# Shaping a minibinder against oligohyaluronate lyase

The starting design is a 73-residue, three-helix minibinder against oligohyaluronate lyase from Streptococcus pneumoniae. All structures and outcomes here are computed; none is measured.

Target: MKEERRQFFERIDGNQCRDYILSHCSKDYEKVKSSLERLMDNRFMFDSPWDMEPCSKIHQIQPMVWDQVFEYDPEWSYMLNRQEYLLQFMIGYLVEGDKDYIQKCKFFLFDWIEQVREFSPQSLMTRTLDTGIRSFTWLKLLLLLLKFDLLEEKELEKILVSLEKQIDFMKSYYRAKYTLSNWGILQTIPMLAIYLSFLFR

Starting binder: SIFKNKNYTLEELEDVIFKPLLRYFIEPRIDEFDEKADKVVDKLAEELGGDDPEAKEALRKFLKEQVEKLKKR

Modelled complex:
Amino acid sequence: MKEERRQFFERIDGNQCRDYILSHCSKDYEKVKSSLERLMDNRFMFDSPWDMEPCSKIHQIQPMVWDQVFEYDPEWSYMLNRQEYLLQFMIGYLVEGDKDYIQKCKFFLFDWIEQVREFSPQSLMTRTLDTGIRSFTWLKLLLLLLKFDLLEEKELEKILVSLEKQIDFMKSYYRAKYTLSNWGILQTIPMLAIYLSFLFR
Amino acid sequence: SIFKNKNYTLEELEDVIFKPLLRYFIEPRIDEFDEKADKVVDKLAEELGGDDPEAKEALRKFLKEQVEKLKKR
């Protein structure tokens, strides 16, 4: 078992990932680097072409809170709580080897866990669609942190407790009419993946 | 090497890395994976479909398709 896990992890080489990104994905990485510079200063920007009203404004949140609304725009706050930007820290770490990115990533992750204690479908922080997106983001993040030995056992346990709570929350508010819609797909795929990897019950 | 014969965008790299990592944390044998996956699919379809048999069947088929995608590259 442990040797099989080691074989799998050895297939994913951090130096190869860095070299590939720099040689084949340099334009994409320039955008990630700009985003990381903002994120290191608690500045957030969300540039999604699929929203009817794009949330392109940059806002700084210092000290960090997760229910902040700017300019009467709750969509910006929904996107803040999707936390998809956490994966950019992992890309930055792969390319530059800078553990400050890991430290900041963990700050946002564990600060969210600490501050967001009660879940409601009406909350800016825990709308069910965004909870689906966030839990899938956390799964990807968790797998990368484990791969590169960047996560302590107590940190892993804390993340998994939160993920189980988020899945239970999504299940309790899931509506059958969501099935095969974006709302259903974005919640049920993360539930499946997380159960298969860590939470089988 | 996982990059040997492909030109990936940064988004595609996520799939190249994520799927092998995810499979590593699922059961190590195909038979144990299939049994575990079937149980999870059935459980989620029953829990999320409520009293709607069509929703349950649609969920089961959709989730089973997602499991098959996880088994492939």

The binder's opening loop lies along target Q16, C17 and Y20. Helix 1 covers a largely hydrophobic surface including target F9, I21, L143 and L144. Helices 2 and 3 cover a second stretch, from target K171 to F200. Each design edits the binder and is compared with the working design, the best so far.

## 1. L21H+L44R+V67M

Binder L21 nestles among target F9, I12, L143, L144 and K147, while L44 meets target M191, L192 and Y195, and V67 meets target L192. Predicted binding is sharply reduced. No reliable placement emerges. Polar groups in two greasy sites are a plausible cause, though no edit is isolated.

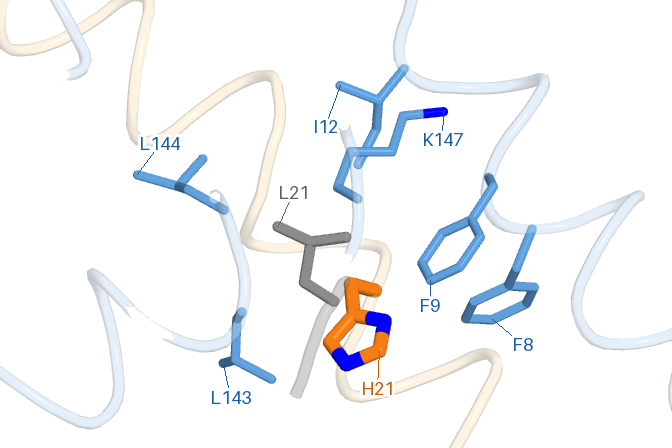
L21H, laid onto the earlier pose near target F9, I12, L143 and L144, with old side chains gray, new ones orange and target residues blue. The close-ups each come from a single predicted structure, whose polar contacts are dashed; a bond that most other predictions lack is treated as absent in the text.

## 2. E47S+L48F+Q66L

Binder E47 forms a salt bridge with target K171, L48 touches target K171, Y174 and M191, and Q66 touches target I189. Predicted affinity is far lower. The binding mode becomes uncertain; losing the charge pair or crowding position 48 could contribute.

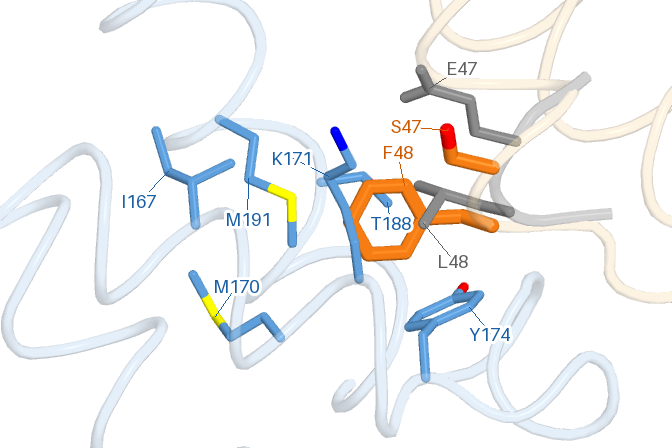
L48F and E47S near target K171, Y174 and M191.

## 3. L48R

Binder L48, lying against target K171, Y174 and M191, changes alone. The design is predicted to bind much worse, with no dependable arrangement. Arginine probably brings positive charge too near the target lysine while spoiling a nonpolar contact.

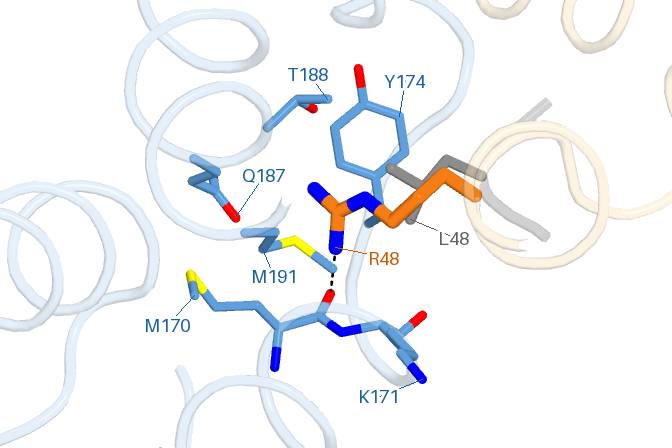
L48R near target K171, Y174 and M191.

## 4. F62W

Binder F62 rests on target L180, I185 and I189. The variant underperforms in silico. Tryptophan keeps those partners, but binder Q66 loses target I189 and some helix 1 contacts rearrange. The larger ring may disturb the surrounding fit.

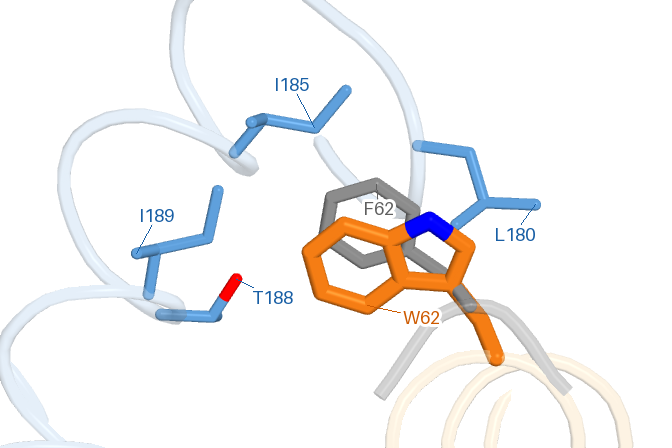
F62W beside target L180, I185 and I189.

## 5. L13E

Binder L13 touches target Y20 and I21. Predicted binding is essentially unchanged. Glutamate finds no lasting partner, the binder shifts, and its opening loop loses contacts with target Q16 and Y20. These losses leave the even outcome unexplained, and leucine stays.

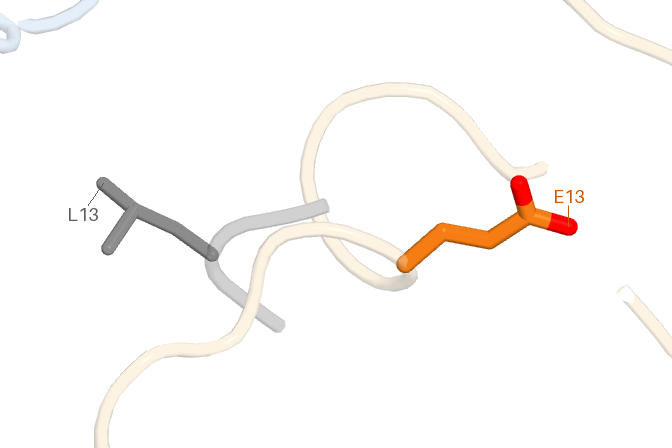
L13E, with the old binder laid onto the new pose and no target residue close enough to draw.

## 6. P20E+L44Q+L59R

Binder P20 grazes target F8, L44 meets target M191, L192 and Y195, and L59 meets target T179. Predicted affinity hardly moves. The binder settles differently, with E20 on target I12, Q44 on target P190 and R59 on target W183. New contacts may offset lost ones; the edits are not kept.

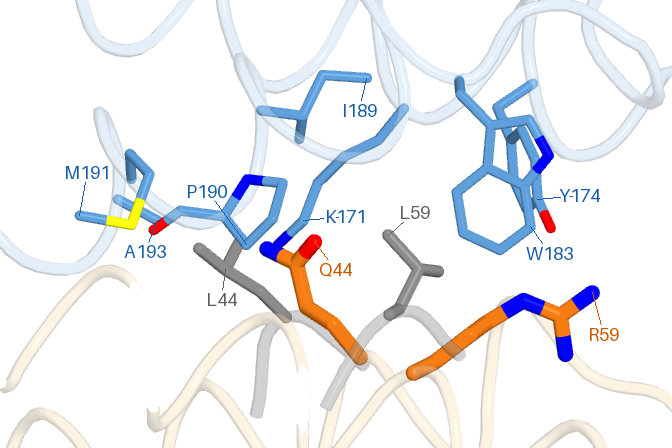
L44Q and L59R near target W183, P190 and M191.

## 7. L22A+L48Q+L59I

Binder L22 touches target L143, L48 touches target K171, Y174 and M191, and L59 touches target T179. The modelled interface deteriorates badly. The binder shifts: A22 only brushes target Y195, Q48 retains just target Y174, and I59 has no stable partner. Binder F18 also leaves target F136 and L139, suggesting weaker hydrophobic packing across both surfaces.

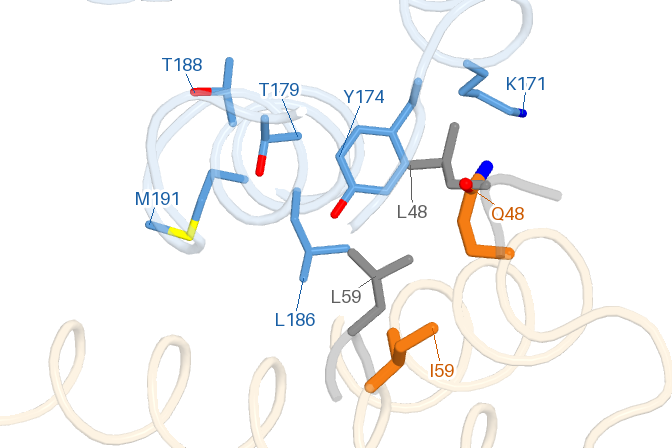
L48Q and L59I near target K171, Y174, T179 and M191.

## 8. L13F

Binder L13 sits against target Y20 and I21. With phenylalanine, predicted affinity is higher. The ring keeps both partners and reaches target C17 and I91, while binder K6 gains a backbone hydrogen bond to target H24. Since glutamate was tolerated, leucine probably contributed little in a hollow that the ring fills better. This becomes the working design.

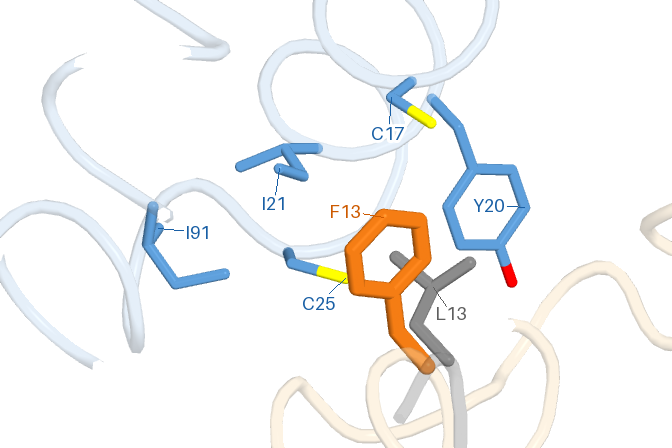
L13F among target C17, Y20, I21 and I91.

## 9. F13E+L22V+R73A

Binder F13 contacts target C17, Y20, I21 and I91, L22 contacts target L143, and R73 pairs with target E4. Predicted binding is reduced. E13 and V22 barely reach the target, and A73 loses the salt bridge. Removing the ring likely matters, but the three effects cannot be separated.

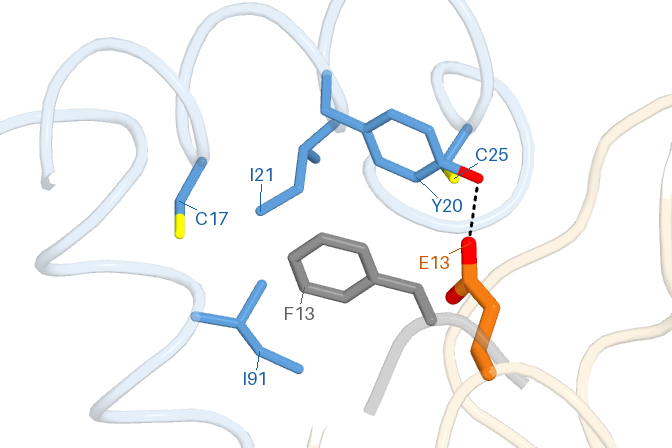
F13E near target C17, Y20, I21 and I91.

## 10. R29Q

Binder R29, in a loop, only skims target R5. The design is predicted to bind worse. Glutamine makes no consistent contact, and binder R23 now touches target R5. The contacts offer no clear explanation.

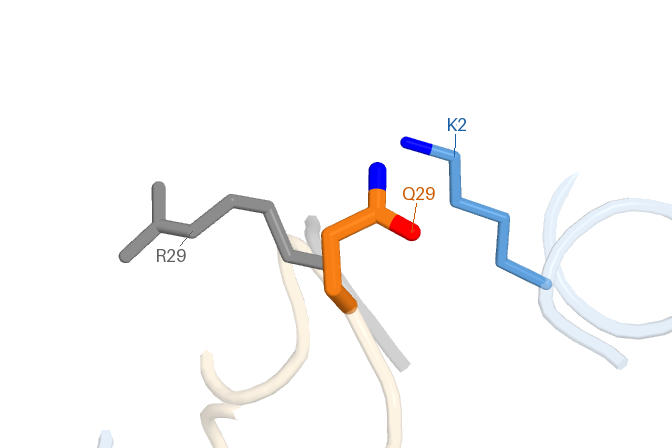
R29Q near target K2.

## 11. F3Y+K6P+E14I

Binder F3 lies on target Q16, C17 and Y20, K6 touches and hydrogen-bonds to target H24, and E14 rests on target I91. The modelled interface improves. Y3 hydrogen-bonds to the backbone of target R11 and D13, P6 stays against target H24, and I14 against target I91. Binder I17 gains target C17 and L144, although F13 loses target I91.

The hydroxyl may anchor the loop, proline may stiffen it, and isoleucine may suit its nonpolar neighbour. None can be credited alone, and all three enter the working design.

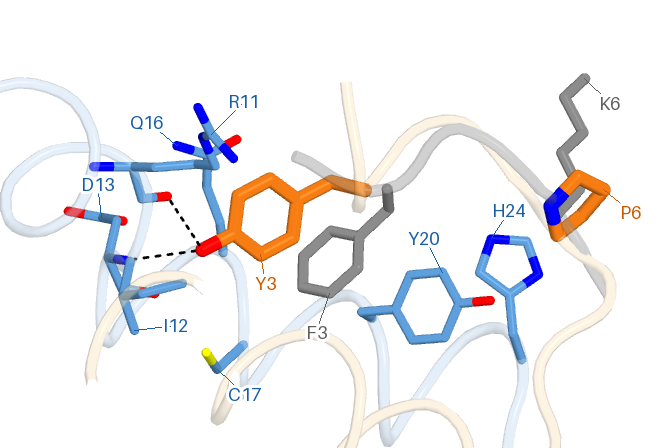
F3Y and K6P near target R11, D13, Q16, C17 and H24.

## 12. R29Q

Binder R29 now has no persistent target contact. Predicted affinity is again lower. Glutamine makes none either, so any role for the arginine may be indirect, perhaps through loop shape or overall charge.

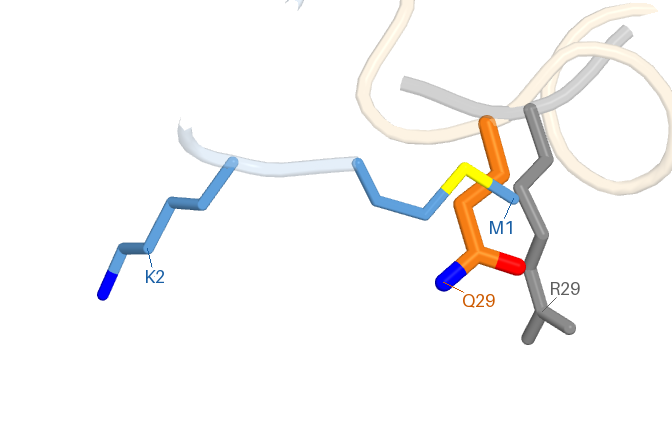
R29Q near target M1 and K2.

## 13. P20S

Binder P20 now lies against target F8, R11 and I12. Predicted binding is about the same. Serine only brushes target F8 and I12, and binder D15 loses its salt bridge to target K140. These contacts seem dispensable, but proline remains.

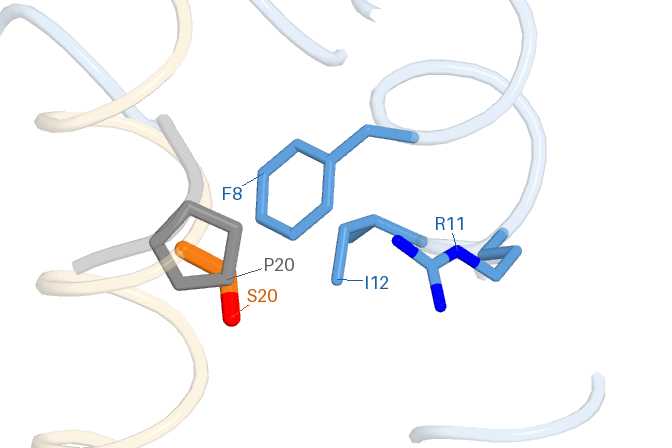
P20S near target F8, R11 and I12.

## 14. R29Q+K36F+G49V

Binder R29 has no regular partner, K36 touches target L196 and F200 and hydrogen-bonds to the former's backbone, and G49 grazes target A176. The variant performs comparably in silico. Q29 stays unengaged, F36 keeps both partners without the hydrogen bond, and V49 contacts target Y174 and A176. Added packing may offset the cost of R29Q. The working design stands.

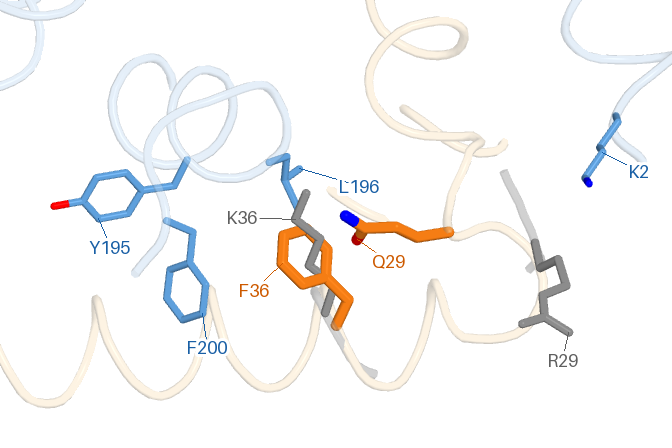
K36F and R29Q with target K2, Y195, L196 and F200.

## 15. L70A

Binder L70 makes only marginal contact with target L196. Predicted affinity drops steeply. Alanine loses that contact and binder A55 leaves target A176, hardly enough to explain the drop. The leucine may support the binder's own helical packing.

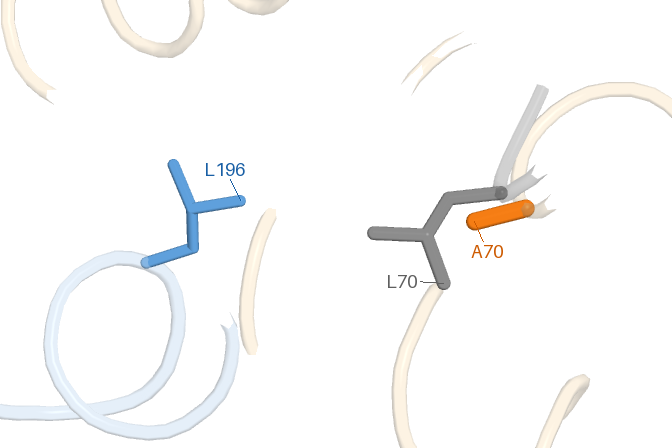
L70A near target L196.

## 16. R23W+L48F+F62L

Binder R23 touches target F8, L48 touches target K171, Y174 and M191, and F62 touches target L180, I185 and I189. The design underperforms by a wide margin in silico. W23 moves to target R5, F48 adds target T188, and L62 merely grazes target I185. An underfilled site at 62 or crowding at 48 could be responsible.

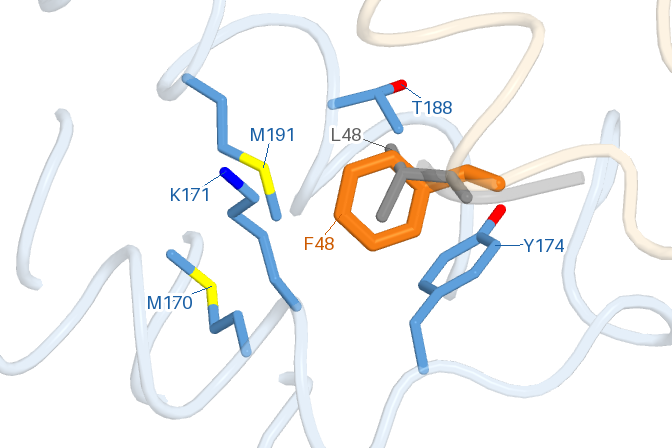
L48F among target K171, Y174, T188 and M191.

## 17. N5Y

Binder N5 makes a backbone hydrogen bond with target Y20. Predicted binding is reduced. Tyrosine rests on target H24 instead, binder P6 loses that partner, and Y3 loses target C17 and its bond to target D13. The bulky ring apparently unsettles the loop.

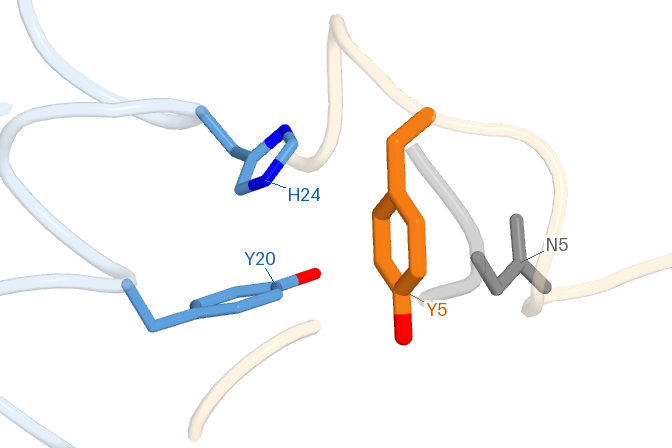
N5Y near target Y20 and H24, with the old binder laid onto the new pose.

## The final design

Design 11 is the overall best, carrying F3Y+K6P+L13F+E14I. It is predicted to bind far better than the start, with a confidently modelled interface.

Final binder: SIYKNPNYTLEEFIDVIFKPLLRYFIEPRIDEFDEKADKVVDKLAEELGGDDPEAKEALRKFLKEQVEKLKKR

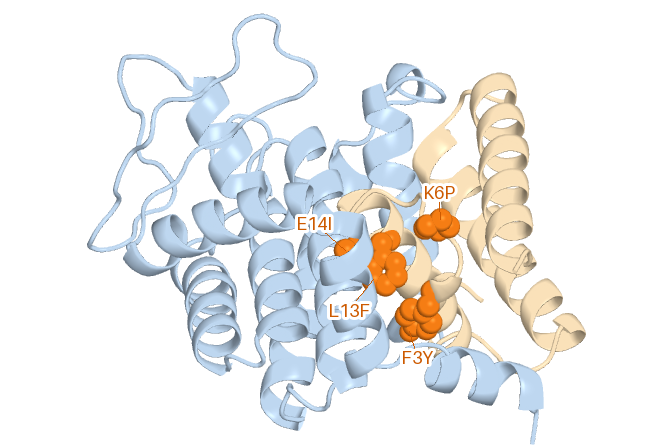
The final complex, with the target pale blue, the binder pale orange and side chains that differ from the start as orange spheres.

## What the predictions favor

Near target C17, Y20 and I21, the predictions favor phenylalanine at binder position 13. They also favor binder Y3, P6 and I14 as a set, with N5 retained. Binder F18, L21 and F25 cover the hydrophobic patch around target L143, though their individual contributions are untested.

On the second surface, the predictions favor phenylalanine at binder position 62, against target L180, I185 and I189, and leucine at 48, against target K171, Y174 and M191. Every design replacing that leucine fares far worse in silico, although only arginine is tried alone. Binder L44 and E47 supply nonpolar packing and a salt bridge nearby, while position 20 appears tolerant.

Avoid positive charge at binder position 48, extra bulk at 5 or 62, and trimming L70. Keep binder R29 too: sparse target contact does not make a residue safe to change.